# A helical minibinder on the surface of Pcc1

The surface covered by the binder lay across two helices of transcription factor Pcc1 from Candidatus Marsarchaeota group 2. One helix presented alanines, polar side chains and a tryptophan, with glutamates near either end of the covered stretch. The other offered a largely nonpolar strip of tryptophan, valine, alanine and leucine. All structures and outcomes described here were predicted by a model, and none was measured in an experiment.

Target sequence: MYSKRMVRRLWPSPSEVCSVSTSTLGLTEVDAELCVHMVSPAQAESVYWAVLPEVETWPRGATSVRLTLSGSTVCAYIHATRISDMRAALNSVGSWLHVAATLLGEVA

Starting binder, 77 residues: MKSAEELFEEMARPIRELFKLVRNRDQRKLFGGLLSAYIRARSRVEAIDDPEERRREARRHIGELEPRLREVAEEIQ

Structure prediction before any mutation:
């Protein structure tokens, strides 16, 4: 069982924004923004380079992911056409950001 | 006998110490590549259900990461 201490830096920082586009046939698009706010620009840049290869090799298909770096913040933008696909993408991207940010966020 | 999780936590320590020496953008990119390899290895091992296979694969991945860590450390110093 993981201690809540191991996840502190990531989970107080992340924000998630979802927007939904609706047609006359129902829900057809989902967009999400997942951001991690690091304590320094150096940490954020290292997280960015750590996650970028997974984003650059993201499979073509029902979902797409884009990664940005701004100051001390790394954001992933995810687009999907089904909510189940969005959940899967958020789980993967969130896991990568969490591991990277947690490793660098532990300061002795 | 160390678990896969313990093995990765042990590897995380020298990676974290190396980050403290990173000074410029080129070094942050180089370090990011090392961290990417660590994340990928950890993700693959976490997907393994059998505890003995998980431990064996963790050791294999860590054995591949150790020389990479040394190379990055030499480049940053």
């Amino acid at each position: 069982m993981y201690s809540k201490r191991m996840v502190r830096r990531l989970w107080p920082s992340p924000s998630e924004v979802c927007s939904v586009s609706t047609s006359t046939l129902g829900l057809t698009e989902v967009d999400a923004e997942l951001c991690v706010h690091m304590v320094s620009p150096a940490q954020a840049e290292s997280v960015y380079w750590a996650v970028l290869p997974e984003v650059e090799t993201w499979p073509r298909g029902a979902t797409s992911v884009r990664l940005t770096l701004s100051g001390s913040t790394v954001c992933a933008y995810i687009h999907a056409t089904r909510i189940s696909d969005m959940r899967a993408a958020l789980n993967s991207v969130g896991s990568w950001l969490h591991v990277a940010a947690t490793l660098l966020g532990e300061v002795a | 006998m160390k678990s896969a999780e313990e093995l990765f936590e042990e590897m995380a320590r020298p990676i974290r110490e190396l980050f403290k020496l990173v000074r410029n953008r080129d070094q942050r990119k180089l370090f990011g590549g090392l961290l990417s390899a660590y994340i990928r290895a950890r993700s693959r091992v976490e997907a393994i259900d059998d505890p003995e296979e998980r431990r064996r694969e963790a050791r294999r991945h860590i054995g591949e990461l150790e020389p990479r860590l040394r190379e990055v450390a030499e480049e940053i110093q």

The binder's first helix rested on target Leu103, Leu104 and Gln43. Its second helix spanned both target helices, placing Phe31, Leu35, Tyr38 and Ile39 along the nonpolar strip. On the flanks, binder Arg25 and Arg28 formed salt bridges with target Glu45, and binder Arg40 paired with target Glu54.

## The rim of the nonpolar strip

The first candidate carried Ser36Asn. Binder Ser36 had leaned on target Ala50 and hydrogen-bonded to its backbone. The modelled interface improved, making this the best design so far. Asn36 kept both interactions, reached target Pro53 and hydrogen-bonded to target Glu54, against which binder Arg40 now also packed. The longer amide probably reached a polar partner that the serine hydroxyl could not.

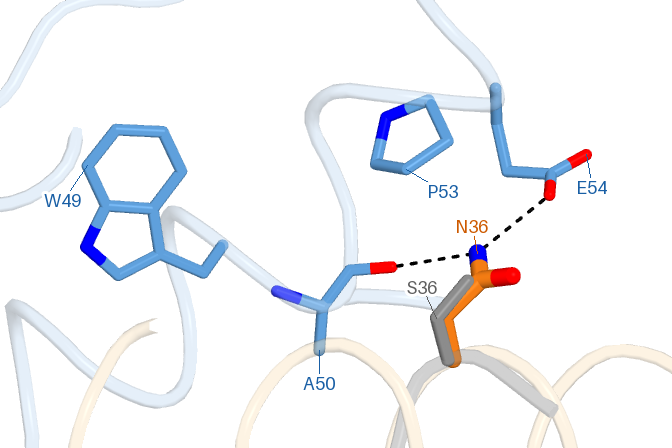
Ser36Asn beside target Ala50, Pro53 and Glu54, with the old side chain gray, the new one orange and target residues blue. These views use one predicted model apiece and draw its polar contacts as dashes; the discussion ignores those that don't recur across predictions.

Arg16His and Phe31Tyr came next. Binder Arg16 had hydrogen-bonded to the backbone of target Leu103, while Phe31 lay against target Ser46 and Leu104. The pair was superior by the score, and both mutations were carried forward. His16 preserved the hydrogen bond and added contact with target Val107, Tyr31 kept the same partners as phenylalanine, and binder Arg42 met target Val99. Extra packing at the rim may have helped, though neither mutation was tested alone.

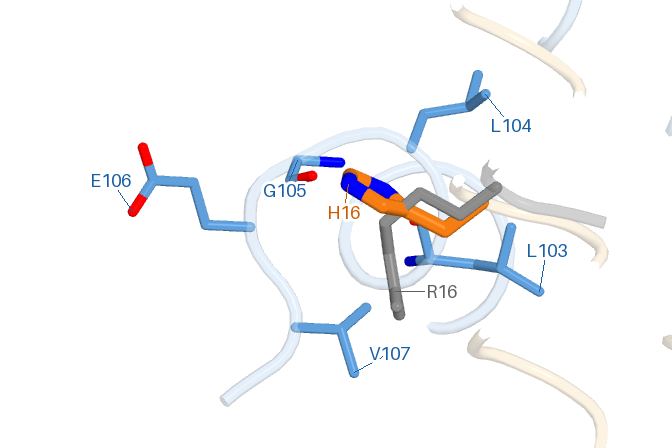
Arg16His next to the target segment from Leu103 to Val107.

## Around target Ala42 and Glu45

Arg28Leu replaced a second-helix arginine that touched target Ala42 and Glu45 and formed a salt bridge with the latter. This candidate was inferior by the score to the best design so far and was set aside. Leucine still touched both residues, and binder Ser43 gained a hydrogen bond to target Trp96. The lost charge pair was the likeliest cost in this setting.

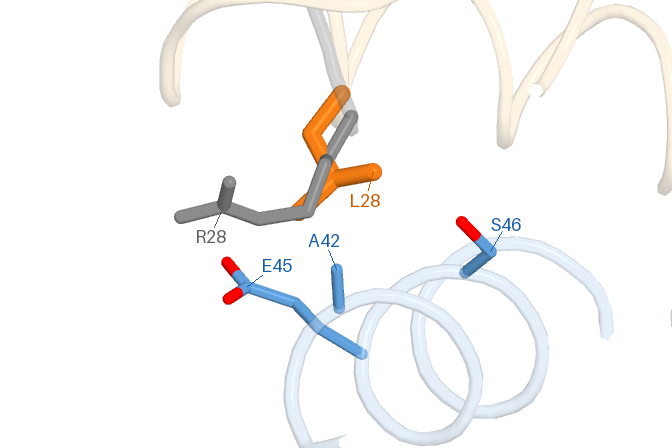
Arg28Leu with target Ala42, Glu45 and Ser46.

Phe19Tyr added a hydroxyl to a first-helix ring seated among target Ala42, Gln43 and Leu104. The modelled interface deteriorated sharply, so phenylalanine stayed. Tyr19 hydrogen-bonded to the backbone of target Ala42 and Gln43, but no longer packed against Ala42. Binder Tyr31 lost target Ser46, while binder His16 gained target Glu106. The longer side chain may have fitted this corner poorly, at a price that new hydrogen bonds did not repay.

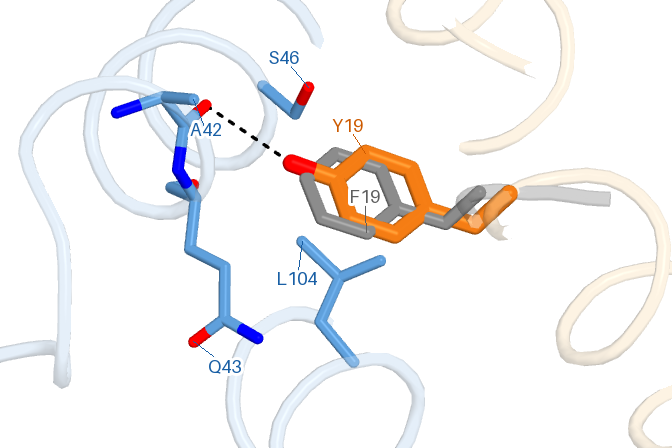
Phe19Tyr among target Ala42, Gln43, Ser46 and Leu104.

## Between the two target helices

One candidate combined Arg28Val, Leu35Ala, Tyr38Gln and Ile39Met. Binder Arg28 had paired with target Glu45, and Leu35 had sat centrally among target Ala50, Ala100, Leu103 and Leu104. Binder Tyr38 had covered target Val99 and Leu103, and Ile39 had covered target Trp96, Val99 and Ala100. By the score the result was far inferior, and it was dropped. The binder could no longer be placed reliably. Removing so much nonpolar surface was a plausible cause, but no single mutation could be blamed.

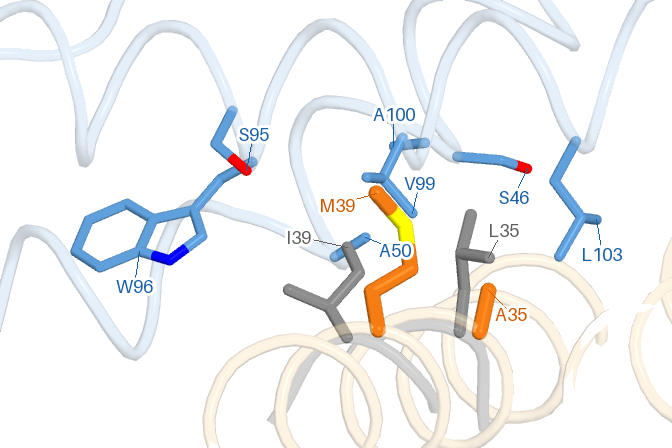
Ile39Met and Leu35Ala, with the variant laid onto the earlier design's pose, near target Ala50, Trp96, Val99, Ala100 and Leu103.

Arg28Gln, Leu35Ile, Tyr38Phe and Arg40Lys altered the same central leucine and neighbouring tyrosine, along with arginines paired to target Glu45 and Glu54. The modelled interface deteriorated greatly, and none of these was kept. Gln28 traded its salt bridge for a hydrogen bond to target Ser46, whereas Lys40 retained its charge pair. Ile35 lost target Ala100 and Phe38 lost target Val99. On the first helix, binder Ala12 and Ile15 came away from target Leu103, and binder Phe19 from target Leu104. Together, these fairly conservative changes seemed to disturb the seating of both binder helices.

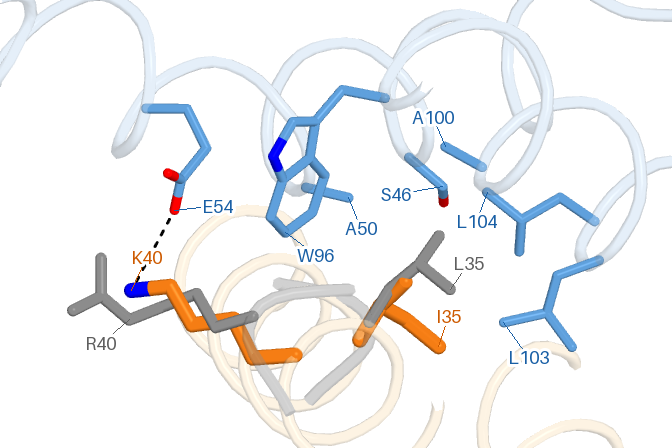
Leu35Ile and Arg40Lys with target Ala50, Glu54, Trp96, Ala100, Leu103 and Leu104.

Leu35Phe changed only the binder residue that bridged target Ala50 and the strip at Ala100, Leu103 and Leu104. It proved far inferior by the score, and leucine remained. No dependable arrangement of the complex emerged. The space between the target helices probably accommodated leucine but not a larger, rigid ring.

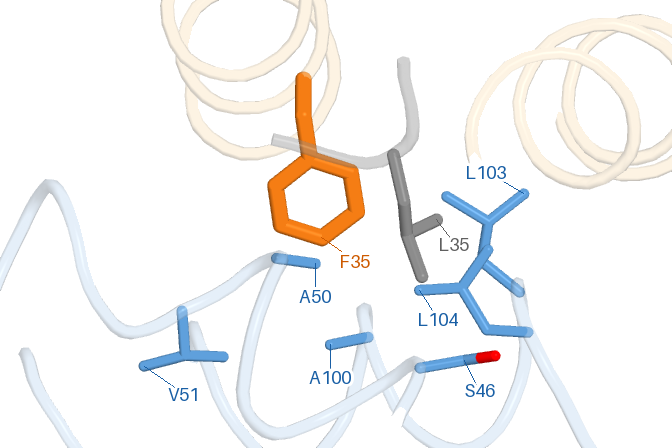
Leu35Phe amid target Ala50, Ala100, Leu103 and Leu104.

## The two ends, at target Ala42 and Trp96

Phe19Trp, Lys29Glu, Ile39Val and Ser43Met were made together. Binder Phe19 had occupied the corner by target Ala42, Gln43 and Leu104, and Lys29 had rested on target Trp49. Binder Ile39 had lain on the nonpolar strip, while Ser43 only grazed target Trp96. The modelled interface deteriorated, and the set was discarded. Trp19 added target Ser46, Met43 reached target Ser95, and Glu29 and Val39 kept their predecessors' partners. However, binder Tyr31 lost target Ser46 and binder Arg42 lost target Val99. Tyr31 had suffered the same loss with Tyr19, suggesting crowding by the larger ring, although the other mutations may have contributed.

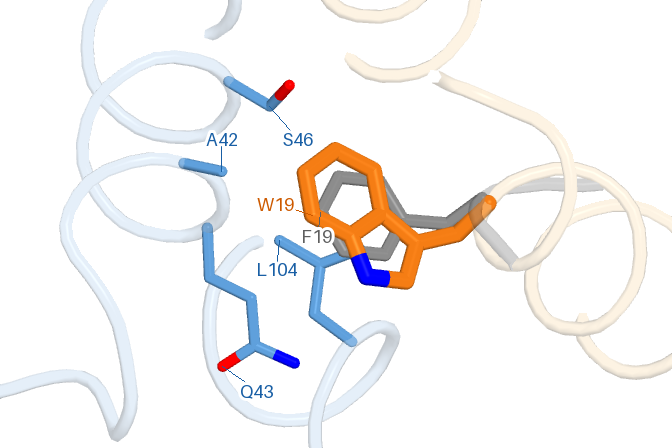
Phe19Trp beside target Ala42, Gln43, Ser46 and Leu104.

The next candidate joined Phe19His, Gln27Gly, Arg28Leu and Ser43Leu. These replaced the binder's corner ring, a glutamine with no lasting target contact, an arginine paired with target Glu45 and the serine near target Trp96. It was superior by the score and became the best design so far, with all four mutations retained.

His19 kept the ring's packing and hydrogen-bonded to target Ser46 and the backbone of target Ala42. Leu28 gave up the salt bridge, while Leu43 covered target Ser95 and Trp96. Binder Asn36 and Arg40 also settled against Trp96, shedding their packing on target Pro53 and Glu54 respectively, and binder His16 gained a hydrogen bond to the backbone of target Leu104. Since Arg28Leu alone had been unfavorable, the compact polar ring and the better coverage of Trp96 may have outweighed its cost.

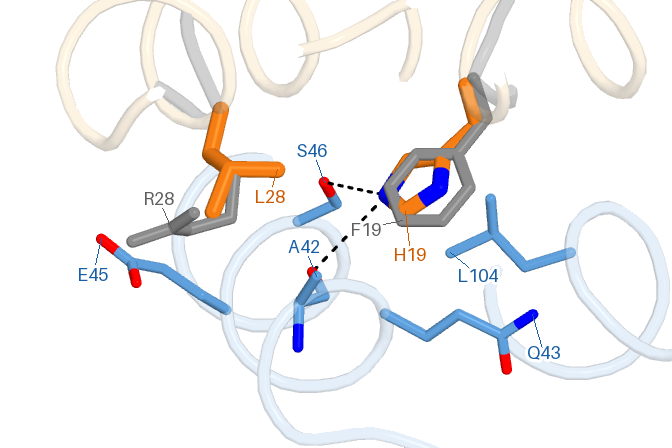
Phe19His and Arg28Leu, with the old binder laid onto the new pose, near target Ala42, Gln43, Glu45, Ser46 and Leu104.

## The face around target Ala50

Gly32Leu and Arg42Val affected two lightly engaged positions on the binder's second helix. Gly32 had skimmed target Ser46, Trp49 and Ala50, and Arg42 had only brushed target Val99. A large deterioration of the modelled interface followed, and neither mutation was adopted. The binder's placement became uncertain. Glycine may have allowed a close approach between helices that leucine blocked, though an effect of Val42 could not be excluded.

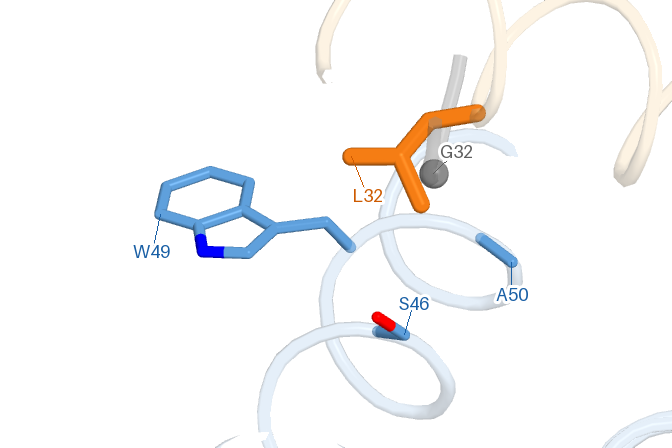
Gly32Leu opposite target Ser46, Trp49 and Ala50.

Glu9Arg and Ile39Leu were combined with two reversions, Leu28Arg and Asn36Ser. Binder Glu9 had lacked a steady partner, Ile39 had touched target Trp96, Val99 and Ala100, and Leu28 had touched target Ala42 and Glu45. Binder Asn36 had engaged target Ala50, Glu54 and Trp96. The candidate was inferior by the score and went no further. Arg28 recovered its salt bridge, but Ser36 lost the bond to target Glu54, and binder positions 36, 39 and 40 all lost target Trp96. Binder His19 also lost its bond to the target backbone. These losses probably exceeded the value of the restored charge pair.

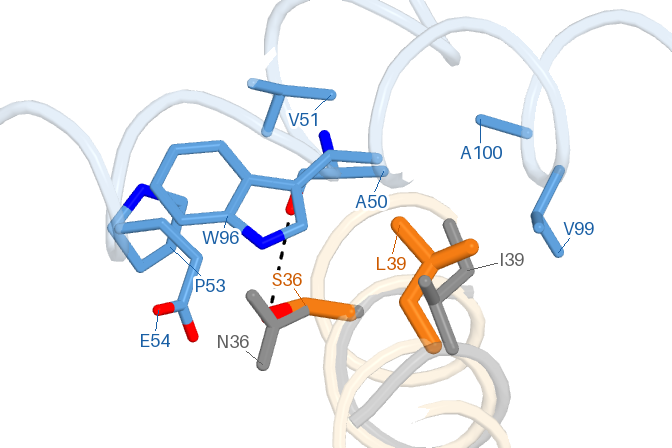
Ile39Leu and Asn36Ser with target Ala50, Glu54, Trp96, Val99 and Ala100.

Another candidate carried Ala12Thr, His16Phe, Arg25Lys and Asn36Met. Binder Ala12 had touched target Leu103. The others had made polar links, His16 to the backbone of target Leu103 and Leu104, Arg25 to target Glu45, and Asn36 to target Ala50 and Glu54. The modelled interface deteriorated, leaving the best design so far unchanged. Thr12 kept its contact, but packing replaced all of those polar links. Phe16 lay on target Leu104 and Val107, Lys25 on target Trp49, and Met36 on target Ala50, Val51, Glu54 and Trp96. Given the earlier benefit of Asn36 alone, losing its hydrogen bonds was a likely contributor.

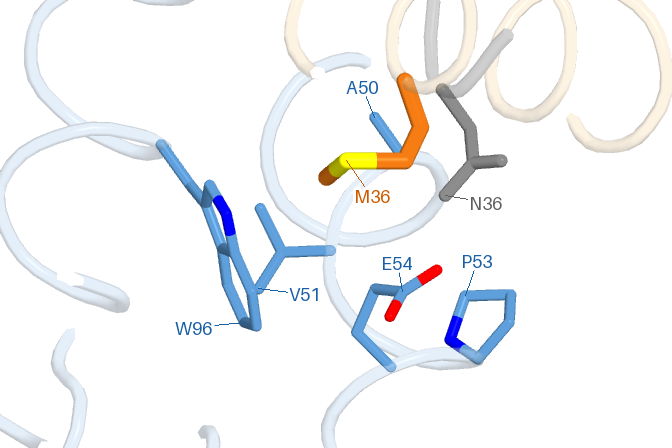
Asn36Met near target Ala50, Val51, Glu54 and Trp96.

## Along the strip from target Leu104 to Trp96

His16Asp was paired with Glu46Val. Binder His16 had bonded to the backbone of target Leu103 and Leu104, whereas binder Glu46 had no regular partner. The score was essentially unchanged, and the mutations were not taken up. Asp16 made only glancing contact with the two leucines, and binder Leu35 lost target Ala100. The histidine's hydrogen bonds therefore appeared dispensable, perhaps because water could replace them at the rim.

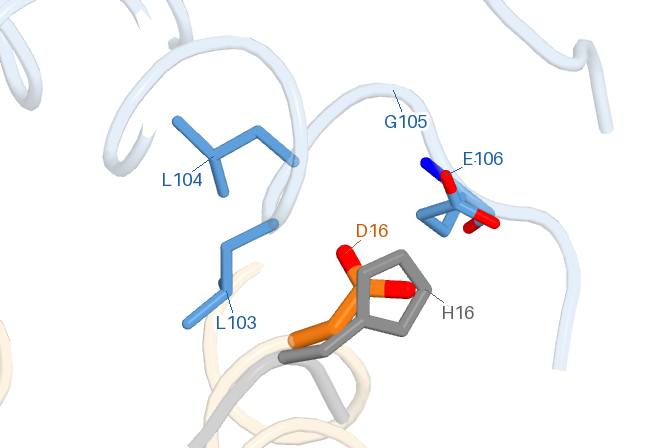
His16Asp beside target Leu103, Leu104, Gly105 and Glu106.

Lys29His, Ile39Phe, Glu46Phe and Arg54Tyr followed. Binder Lys29 had rested on target Trp49, and Ile39 on target Trp96, Val99 and Ala100. Neither binder Glu46 nor Arg54, on the binder's third helix, had touched the target consistently. This candidate was far inferior by the score and was rejected. With no trustworthy pose, its contacts could not explain the result, although a phenylalanine too bulky for position 39 was a reasonable guess.

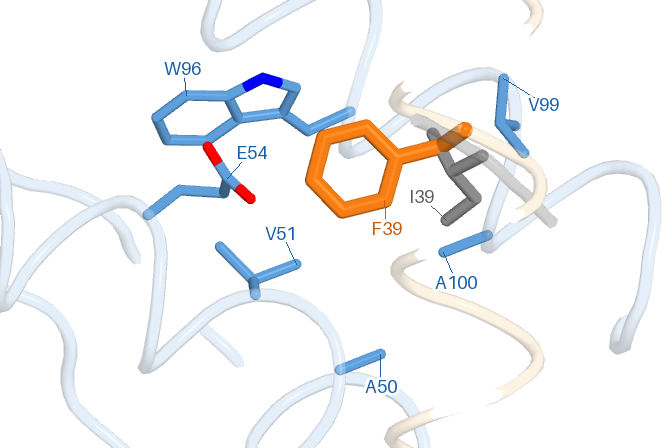
Ile39Phe with target Ala50, Trp96, Val99 and Ala100.

Arg25Pro and Tyr31Phe changed the binder's remaining charged partner for target Glu45 and the ring lying on target Ser46 and Leu104. The modelled interface was about as good as before, and the best design so far stood. Pro25 scarcely reached Glu45, while Phe31 kept both contacts. Neither that salt bridge nor the tyrosine hydroxyl seemed essential.

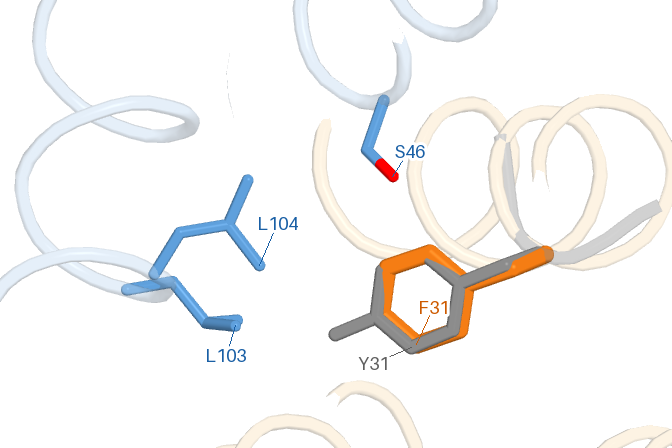
Tyr31Phe against target Ser46, Leu103 and Leu104.

Ile15Val shortened a first-helix side chain that touched target Leu103. By the score the two designs were about level, and isoleucine was retained. Valine reached the same leucine, so the extra carbon probably contributed little.

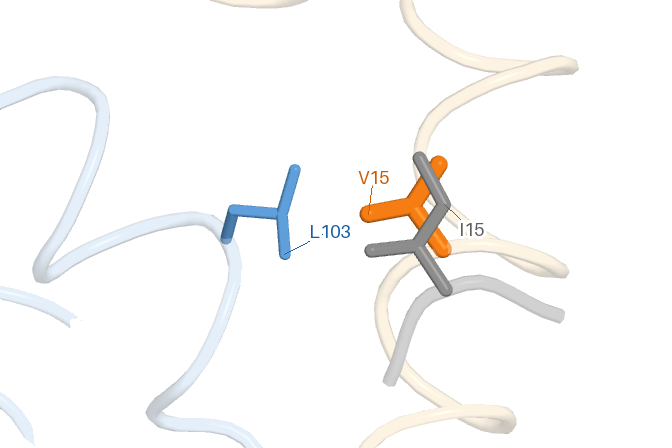
Ile15Val next to target Leu103.

Leu43Phe placed a ring where the binder's leucine had covered target Ser95 and Trp96. The modelled interface neither improved nor deteriorated appreciably, and leucine stayed. Phe43 kept both contacts and added target Val99, suggesting that this edge had room for more bulk without rewarding it.

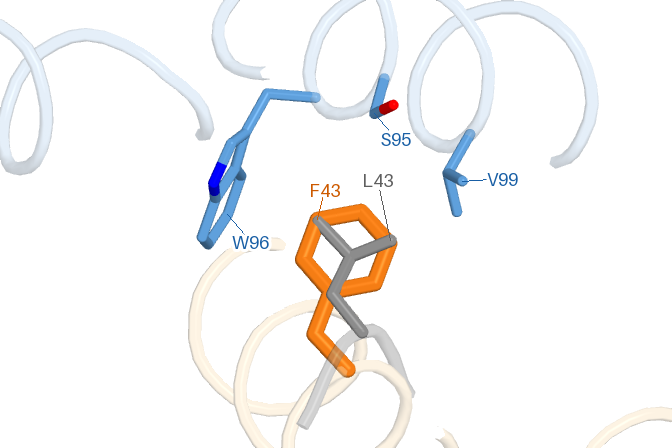
Leu43Phe with target Ser95, Trp96 and Val99.

## The interface as a whole

The best design overall was the candidate that introduced Phe19His, Gln27Gly, Arg28Leu and Ser43Leu on top of Ser36Asn, Arg16His and Phe31Tyr. It was far superior to the starting binder by the score, and its interface was predicted with confidence.

Final sequence: MKSAEELFEEMARPIHELHKLVRNRDGLKLYGGLLNAYIRARLRVEAIDDPEERRREARRHIGELEPRLREVAEEIQ

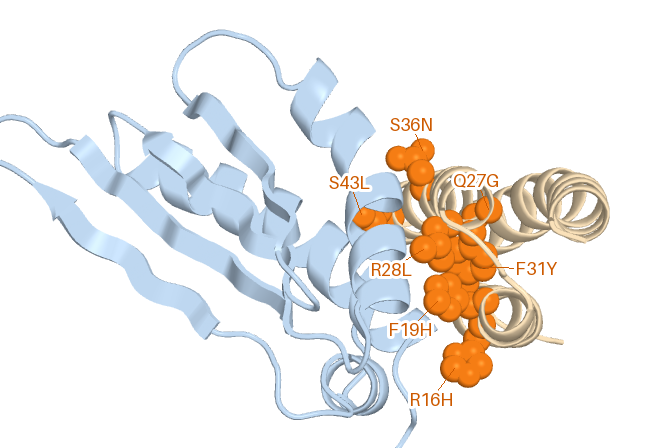
The whole final complex, with the target pale blue, the binder pale orange and side chains that differ from the start as orange spheres.

The predictions favored a closely fitted nonpolar centre on the binder, with Leu35 between the target helices, Ile39 on target Trp96, Val99 and Ala100, and tiny Gly32 facing target Ser46, Trp49 and Ala50. Aromatic residues at binder positions 31 and 38 flanked this centre. Around it, the predictions favored compact side chains that both packed and hydrogen-bonded, namely Asn36 toward target Ala50 and Glu54 and, less certainly, His19 toward target Ala42 and Ser46. Leucine or phenylalanine at binder position 43 covered target Trp96, and binder Arg40 supplied a positive charge for target Glu54.

Binder positions 15, 16 and 25 tolerated change, and salt bridges to target Glu45 appeared useful in one setting but not required. The changes to avoid, on these predictions, were phenylalanine at binder position 35 and tyrosine at 19. Combined mutations also argued against tryptophan at 19, bulk at 32 or 39, stripping the nonpolar centre, and giving up the amide at 36.